# Side-chain swaps in a minibinder against an EthD domain-containing protein

The target is an archaeal EthD domain-containing protein.

Target sequence: MPEKNIGFIVMYHQPEDKKKFDKRYQKHLAVFEENAGNVVESAEVLKVDDESFYQMAIVKFKPGTDFNAMMNSPAMKIVVDDVLDFVPEDKFKVFPITQTLY

Starting binder: QRVLEITLPLKDANKFSFAVLDDEGEQIMTMFLTAKEVDGKSVLRFLVLDPEQDLTKPLTLRITSEDGPPGGLPDGIYDTPLKDNVRVIPLN

Predicted complex (target, then binder):
């Protein structure tokens, strides 16, 4: 059986102002919880020690969530609009994730 | 990462569901980014999530309307081939 996407990673590039980014991101977390929290199994936010990247979010959906439907849904669009309010679209990357249990 | 920018005469695009289909009718992995009105048309942008996705072959936009906005598309599923109304924009 082909593997199914269980969630996504967002990688944010270094912002011009880290303190401003961090403060604004707290609002984004609330927007995310309000609109997508019901389908999220877990979410982790990590600072990255790197010259290019600053922060990574790892989001796993609950079992049975349709990945493509969710990523193209009106609810997710609200979340994306919020991130685009403070992060240009060329300053973050989104990667689907799959899971292999070893 | 690459963005698909699609222009079409669609009002209230944020109220519809979309799927981008490849030349075999299979949905490619996207994230709906933005919808803006430019010169009376909607310009939709989708982030392509698979970096290895082949975007050189014909694509189709599937538009699903349920509880459609007033004055918009009747409820249903509409497939529209993408020709000169789609651009592939590399980000970075």
């Amino acid at each position: 059986m082909p593997e199914k996407n269980i969630g996504f990673i967002v990688m944010y590039h270094q912002p011009e102002d880290k303190k401003k980014f961090d403060k604004r991101y707290q609002k984004h977390l609330a927007v995310f919880e309000e609109n997508a929290g019901n389908v999220v199994e877990s979410a982790e936010v990590l600072k990255v020690d790197d010259e290019s990247f600053y922060q990574m979010a790892i989001v796993k959906f609950k079992p049975g969530t349709d990945f493509n439907a969710m990523m193209n849904s009106p609810a997710m669009k609200i979340v994306v609009d919020d991130v685009l309010d403070f992060v240009p679209e060329d300053k973050f990357k989104v990667f689907p994730i799959t899971q292999t249990l070893y | 990462q690459r963005v698909l920018e699609i222009t079409l005469p669609l009002k209230d695009a944020n109220k519809f569901s979309f799927a981008v289909l490849d030349d075999e009718g299979e949905q490619i992995m996207t994230m709906f980014l933005t919808a803006k009105e430019v010169d009376g048309k909607s310009v939709l942008r989708f982030l392509v999530l698979d970096p290895e996705q082949d975007l050189t072959k014909p694509l189709t936009l599937r538009i699903t309307s349920e509880d459609g906005p007033p004055g918009g598309l009747p409820d249903g599923i509409y497939d529209t081939p993408l020709k000169d109304n789609v651009r592939v924009i590399p980000l970075n």

All structures and outcomes here come from computational prediction, not from experiments.

## Arginine for Phe32, histidine for Leu91

The first mutant puts arginine in place of the binder's Phe32 and histidine in place of Leu91. Phe32, on strand 3, hydrogen-bonds through its backbone to target Met71 and Asn72 and rests against Asn72 and Lys77. Leu91, on strand 7, touches target Glu89.

With these swaps, the binder's predicted hold loosens sharply. No reliable pose emerges, so any explanation, such as arginine repelling target Lys77, is a guess. The starting binder remains the parent sequence.

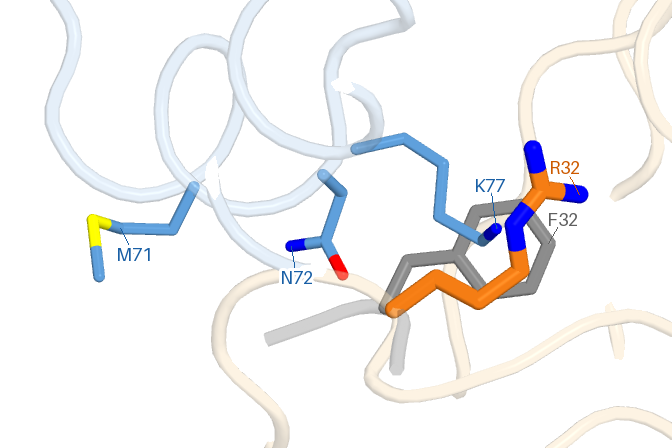
Arginine (orange) in place of Phe32 (gray), overlaid on the parent's pose beside target Met71, Asn72 and Lys77 (blue). Throughout, dashed lines are the polar contacts of just the one model drawn; the text counts only contacts that most of the models share.

## Tyrosine for Phe18

Tyrosine goes in place of Phe18, a strand 2 residue that only grazes target Asn72.

Were the binder to take on this swap, the expected result would be improved binding. Tyr18 makes a backbone-to-backbone hydrogen bond with target Asn72, while binder Asn14 settles against target Lys77 and the Thr30 backbone bonds to target Asn68. The gain may therefore come from better seating of the main chain. Tyr18 is carried forward.

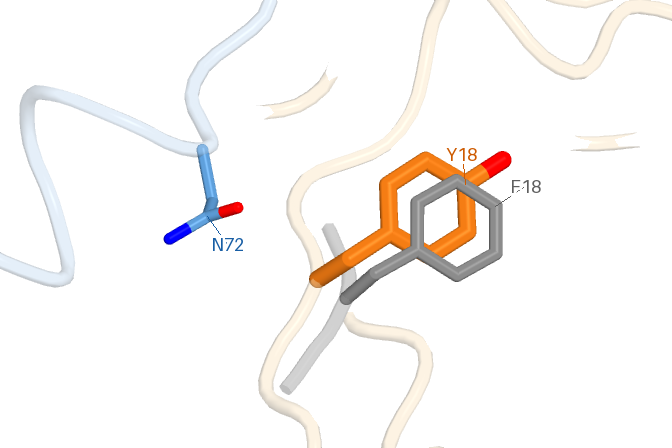
Tyrosine in place of Phe18, with target Asn72.

## Threonine for Met29

This mutant has threonine in place of Met29, a loop residue lying against target Pro96.

Computationally, it binds comparably to the parent sequence. Thr29 leans on target Phe67 instead, so one nonpolar contact seems to compensate for another. Met29 stays.

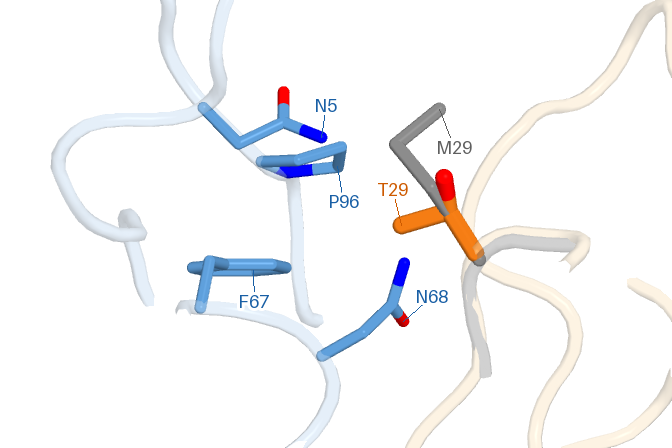
Threonine in place of Met29, among target Asn5, Phe67, Asn68 and Pro96.

## Serine for Tyr18, leucine for Met31

Serine replaces Tyr18, the backbone partner of target Asn72, and leucine replaces Met31, which reaches from strand 3 to target Met71, Val80 and Val94.

For this mutant, predicted binding deteriorates. Leu31 keeps target Met71 and Val80 but misses Val94, Ser18 hardly meets Asn72, and binder Asn14 loses its hydrogen bond to target Lys77. Leucine may be too short to span the hydrophobic patch, though either swap could be responsible. Neither is kept.

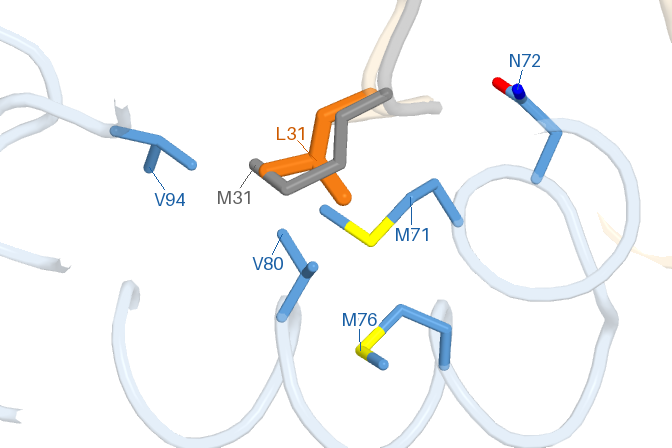
Leucine in place of Met31, facing target Met71, Val80 and Val94.

## Tyrosine for Phe32, lysine for Asn92

Here tyrosine stands in place of Phe32, which lies against target Asn72 and Lys77, and lysine in place of the binder's terminal Asn92, which touches target Asp90.

Following these swaps, the target is predicted to be bound far worse than by the parent sequence. Tyr32 retains the backbone bonds but no longer packs against target Asn72, and Lys92 merely brushes target Lys93. The Asn14 hydrogen bond to target Lys77 and the Leu91 contact with target Glu89 also go. The added hydroxyl may fit poorly, but its effect is not isolated. Both swaps are dropped.

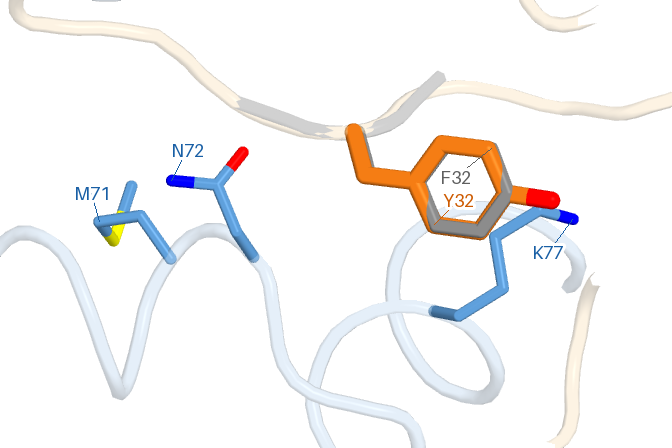
Tyrosine in place of Phe32, beside target Met71, Asn72 and Lys77.

## Threonine for Ser17, isoleucine for Leu47

Threonine takes the place of Ser17, which skims target Asn72, Ser73 and Pro74 from strand 2. Isoleucine replaces Leu47, a strand 4 contact for target Val94.

With this pair, the modelled hold on the target is essentially unchanged. Thr17 nestles against target Ala69 and Ser73, while Ile47 has no lasting contact and the Thr30 backbone lets go of target Asn68. Gains and losses plausibly cancel, and the parent sequence stands.

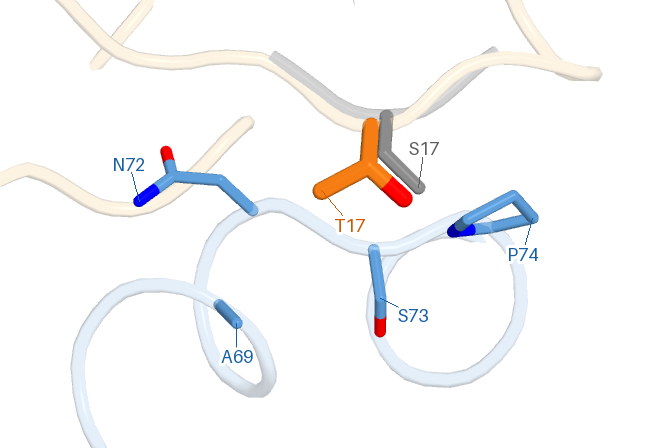
Threonine in place of Ser17, near target Ala69, Asn72, Ser73 and Pro74.

## Aspartate for Phe32, leucine for Asn92

Aspartate in place of Phe32 removes the ring beside target Asn72 and Lys77. Leucine replaces binder Asn92, next to target Asp90.

Were the binder to adopt both, the predicted result would be a large loss of binding. Both new residues make only faint contact, and the backbone bonds at binder positions 18 and 32 disappear, despite new contacts elsewhere. A short, charged side chain probably cannot supply the ring's packing. The mutant is set aside.

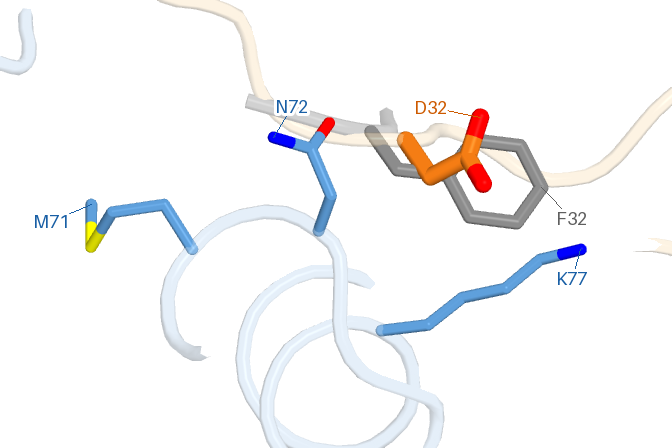
Aspartate in place of Phe32, with target Met71, Asn72 and Lys77.

## Glutamate for Phe32, glutamine for Phe46

Glutamate replaces Phe32, the neighbour of target Met71, Asn72 and Lys77, and glutamine replaces Phe46, which scarcely reaches target Asn72 from strand 4.

Computationally, this binder compares very unfavorably with the parent sequence, which is retained. There is no dependable pose to interpret. Making two aromatic residues polar could harm the binder's fold as well as its interface.

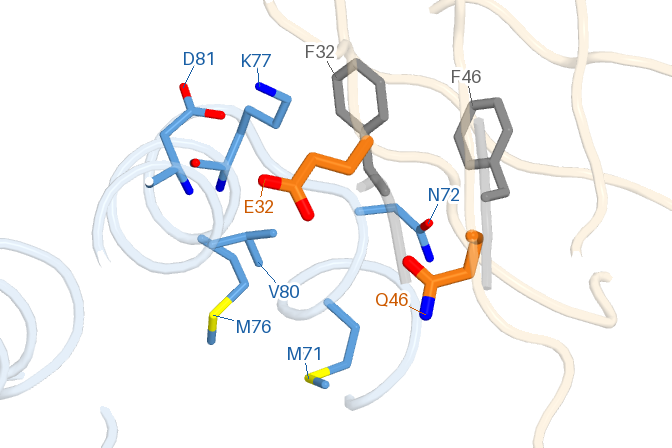
Glutamate in place of Phe32 and glutamine in place of Phe46, overlaid on the parent's pose near target Met71, Asn72, Lys77 and Val80.

## Phenylalanine for Met29

Phenylalanine goes in place of Met29, the loop contact with target Pro96.

For this mutant, binding is expected to deteriorate. The ring lies against target Asn5 and Asn68 and leaves Pro96. Threonine also leaves Pro96 without penalty, so the trouble may be that the rigid ring finds polar partners where threonine finds target Phe67. Met29 is retained.

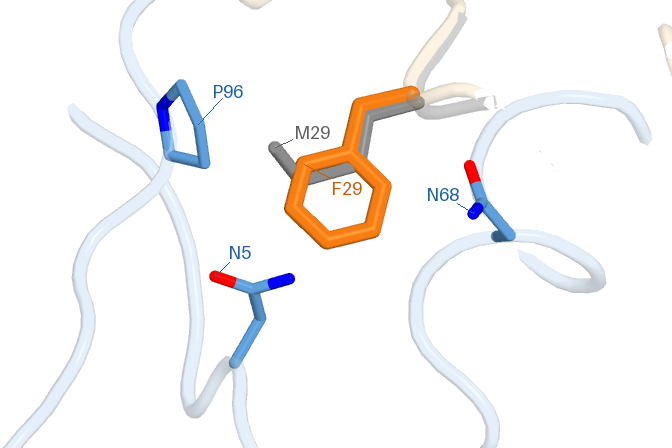
Phenylalanine in place of Met29, with target Asn5, Asn68 and Pro96.

## Glutamate for Gln1, lysine for Gly68

Glutamate replaces Gln1, which touches target Lys93 and hydrogen-bonds to the Val94 backbone. Lysine replaces binder Gly68, a loop residue with no consistent target contact.

Following these swaps, the target is expected to be bound better than by the parent sequence. Neither position changes its contacts, so these do not explain the gain. Attraction between Glu1 and target Lys93 is plausible, but Lys68 could contribute too. Both join the parent sequence.

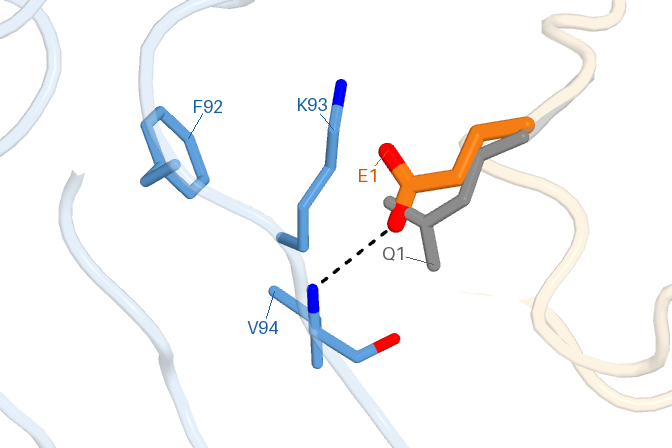
Glutamate in place of Gln1, beside target Phe92, Lys93 and Val94.

## Proline for Phe16

This mutant has proline in place of Phe16, a loop residue in light contact with target Asn72 and Pro74.

With proline, the computed hold loosens greatly. Position 16 loses touch, Asn14 and Tyr18 lose their hydrogen bonds to target Lys77 and Asn72, and binder Leu33 leaves target Leu84. Proline restricts the backbone and probably distorts the approach to strand 2. It is not kept.

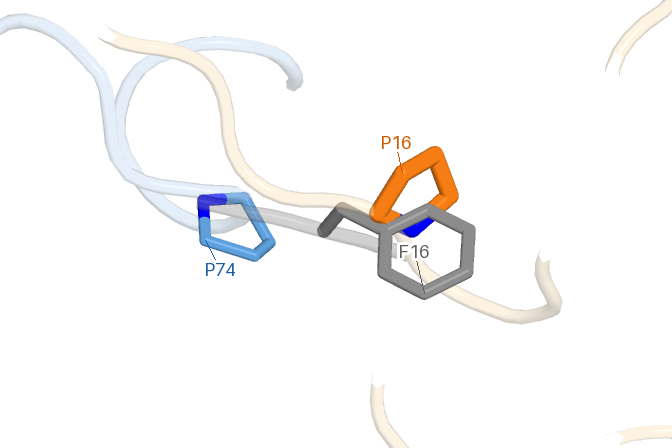
Proline in place of Phe16, near target Pro74.

## Leucine for Met29, isoleucine for Glu66

In the binder's loops, leucine replaces Met29, against target Pro96, and isoleucine replaces Glu66, against target Pro74.

Were the binder to take on these swaps, the model would show no real change in binding. Leu29 touches target Asn5, Phe67 and Pro96, and Ile66 stays on Pro74. Glu1 gains a salt bridge to target Lys93 and Ile28 a backbone bond to target Asn68, yet the extra contacts bring no evident benefit. The parent sequence is unchanged.

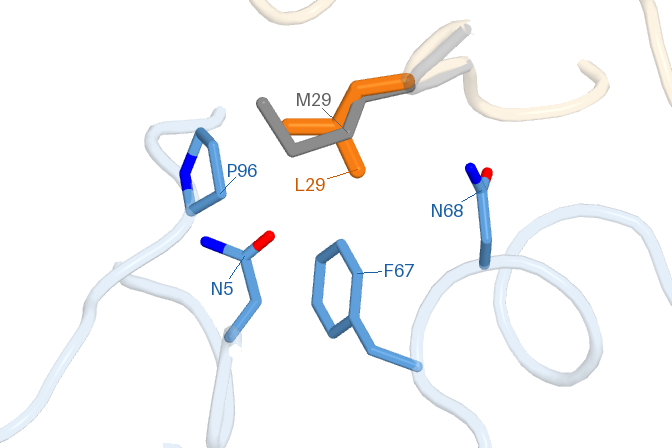
Leucine in place of Met29, among target Asn5, Phe67, Asn68 and Pro96.

## Valine for Gln27

Valine goes in place of Gln27, a loop residue resting on target Asn68.

Computationally, the binder carrying valine binds much less favorably than the parent sequence. Val27 still touches Asn68, but Glu1 loses its bond to target Val94 and Leu33 its contact with target Leu84. The local contacts do not explain so large a drop, though a branched, nonpolar residue may suit this loop poorly. Valine is discarded.

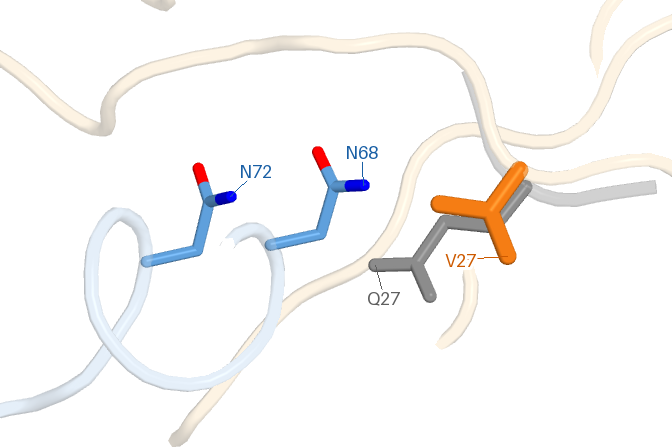
Valine in place of Gln27, with target Asn68 and Asn72.

## Methionine for Lys15, phenylalanine for Leu47

Methionine replaces Lys15, a loop residue grazing target Pro74, and phenylalanine replaces Leu47, which sits on target Val94.

For this mutant, modelled binding deteriorates severely. Phe47 reaches target Phe92 as well as Val94, but Met15 has no stable contact and binder Leu33 comes off target Leu84. The larger ring might wedge the surfaces apart, although the Lys15 swap cannot be excluded. Neither goes forward.

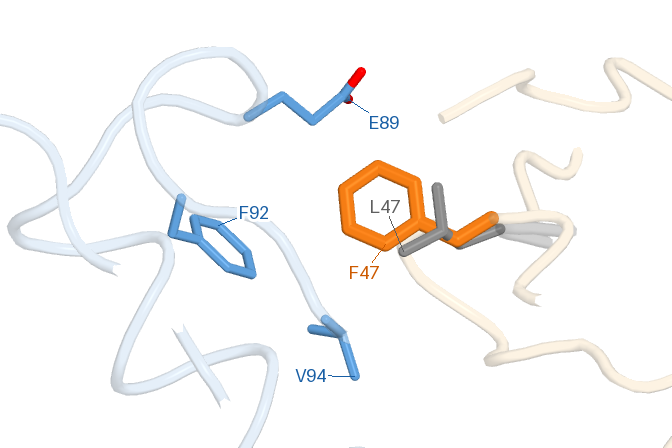
Phenylalanine in place of Leu47, near target Glu89, Phe92 and Val94.

## Tyrosine for Phe16, glutamate for Gln27

Tyrosine stands in place of Phe16, which brushes target Asn72 and Pro74, and glutamate in place of Gln27, which leans on target Asn68.

Following these swaps, the target is predicted to be bound better than by the parent sequence. Tyr16 remains peripheral, while Glu27 and the Ile28 backbone both hydrogen-bond to target Asn68. Those bonds may outweigh the nearby negative charge of target Asp66 and the loss of Glu1's bond to target Val94, though neither swap is tested alone. Both are carried forward.

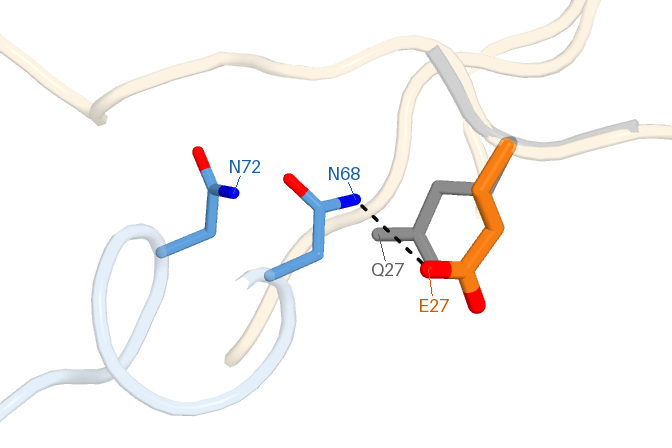
Glutamate in place of Gln27, with target Asn68 and Asn72.

## Leucine for Glu1, aspartate for Phe46

Leucine replaces Glu1, now salt-bridged to target Lys93, and aspartate replaces Phe46, which hardly contacts target Asn72.

With both swaps, the predicted hold loosens drastically, and no trustworthy pose remains. Leucine cannot form the salt bridge, and a charge at position 46 may destabilize the binder's fold. The parent sequence stands.

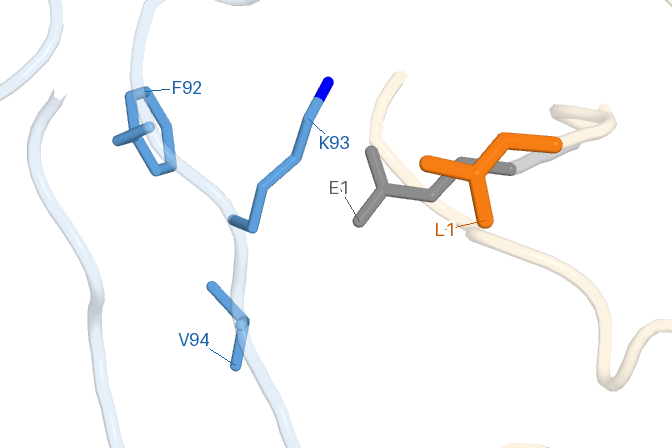
Leucine in place of Glu1, overlaid on the parent's pose beside target Phe92, Lys93 and Val94.

## Arginine for Lys15, aspartate for Glu27

Arginine goes in place of Lys15, at the edge of target Pro74, and aspartate in place of Glu27, which bonds to target Asn68 near Asp66.

Were the binder to adopt these swaps, computed binding would stay about the same. Arg15 still only skims the target, and Asp27 keeps the Asn68 bond without the close approach to Asp66. Either acid apparently serves, and the parent keeps Lys15 and Glu27.

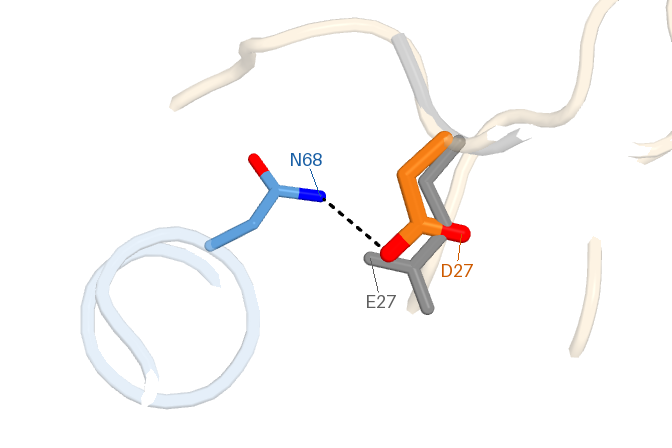
Aspartate in place of Glu27, with target Asn68.

## Isoleucine for Glu1

Isoleucine takes the place of Glu1, the strand 1 salt-bridge partner of target Lys93.

Computationally, this mutant binds unfavorably compared with the parent sequence. Ile1 still touches Lys93 but cannot pair with its charge, which suggests that the acid itself is useful. Glu1 stays.

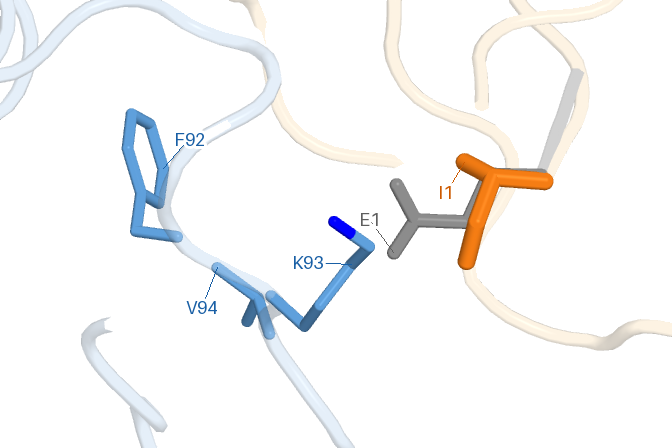
Isoleucine in place of Glu1, beside target Phe92, Lys93 and Val94.

## The resulting design and what the predictions favor

The best-ranked design carries glutamate in place of Gln1 and Gln27, tyrosine in place of Phe16 and Phe18, and lysine in place of Gly68. It is predicted to bind far better than the starting binder, with a confidently modelled interface.

Final binder: ERVLEITLPLKDANKYSYAVLDDEGEEIMTMFLTAKEVDGKSVLRFLVLDPEQDLTKPLTLRITSEDKPPGGLPDGIYDTPLKDNVRVIPLN

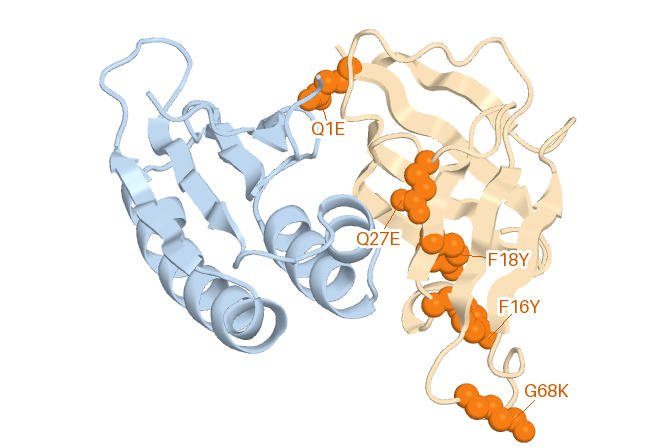
The final complex, with the target pale blue, the binder pale orange and the side chains that differ from the start as orange spheres.

The predictions favor a binder whose backbone at positions 18, 28, 30 and 32 hydrogen-bonds along target Asn68, Met71 and Asn72, with tyrosine preferred at 18. Nonpolar side chains supply the packing: Phe32 against target Asn72 and Lys77, Met31 across Met71, Val80 and Val94, and leucines at 33, 47 and 49 over target Leu84, Val94, Phe67 and Pro96.

Around that centre, they favor polar partners: Glu1 for target Lys93, Asn14 for target Lys77, an acid at 27 for target Asn68, and Arg45, which is never varied, for target Glu89. Binder position 29 tolerates methionine, threonine or leucine.

The clearest things to avoid are proline at 16, valine at 27, phenylalanine at 29 and isoleucine at 1. Replacing Phe32 or Phe46 with more polar residues, shortening Met31 and enlarging Leu47 also look unfavorable, although that evidence comes only from paired swaps.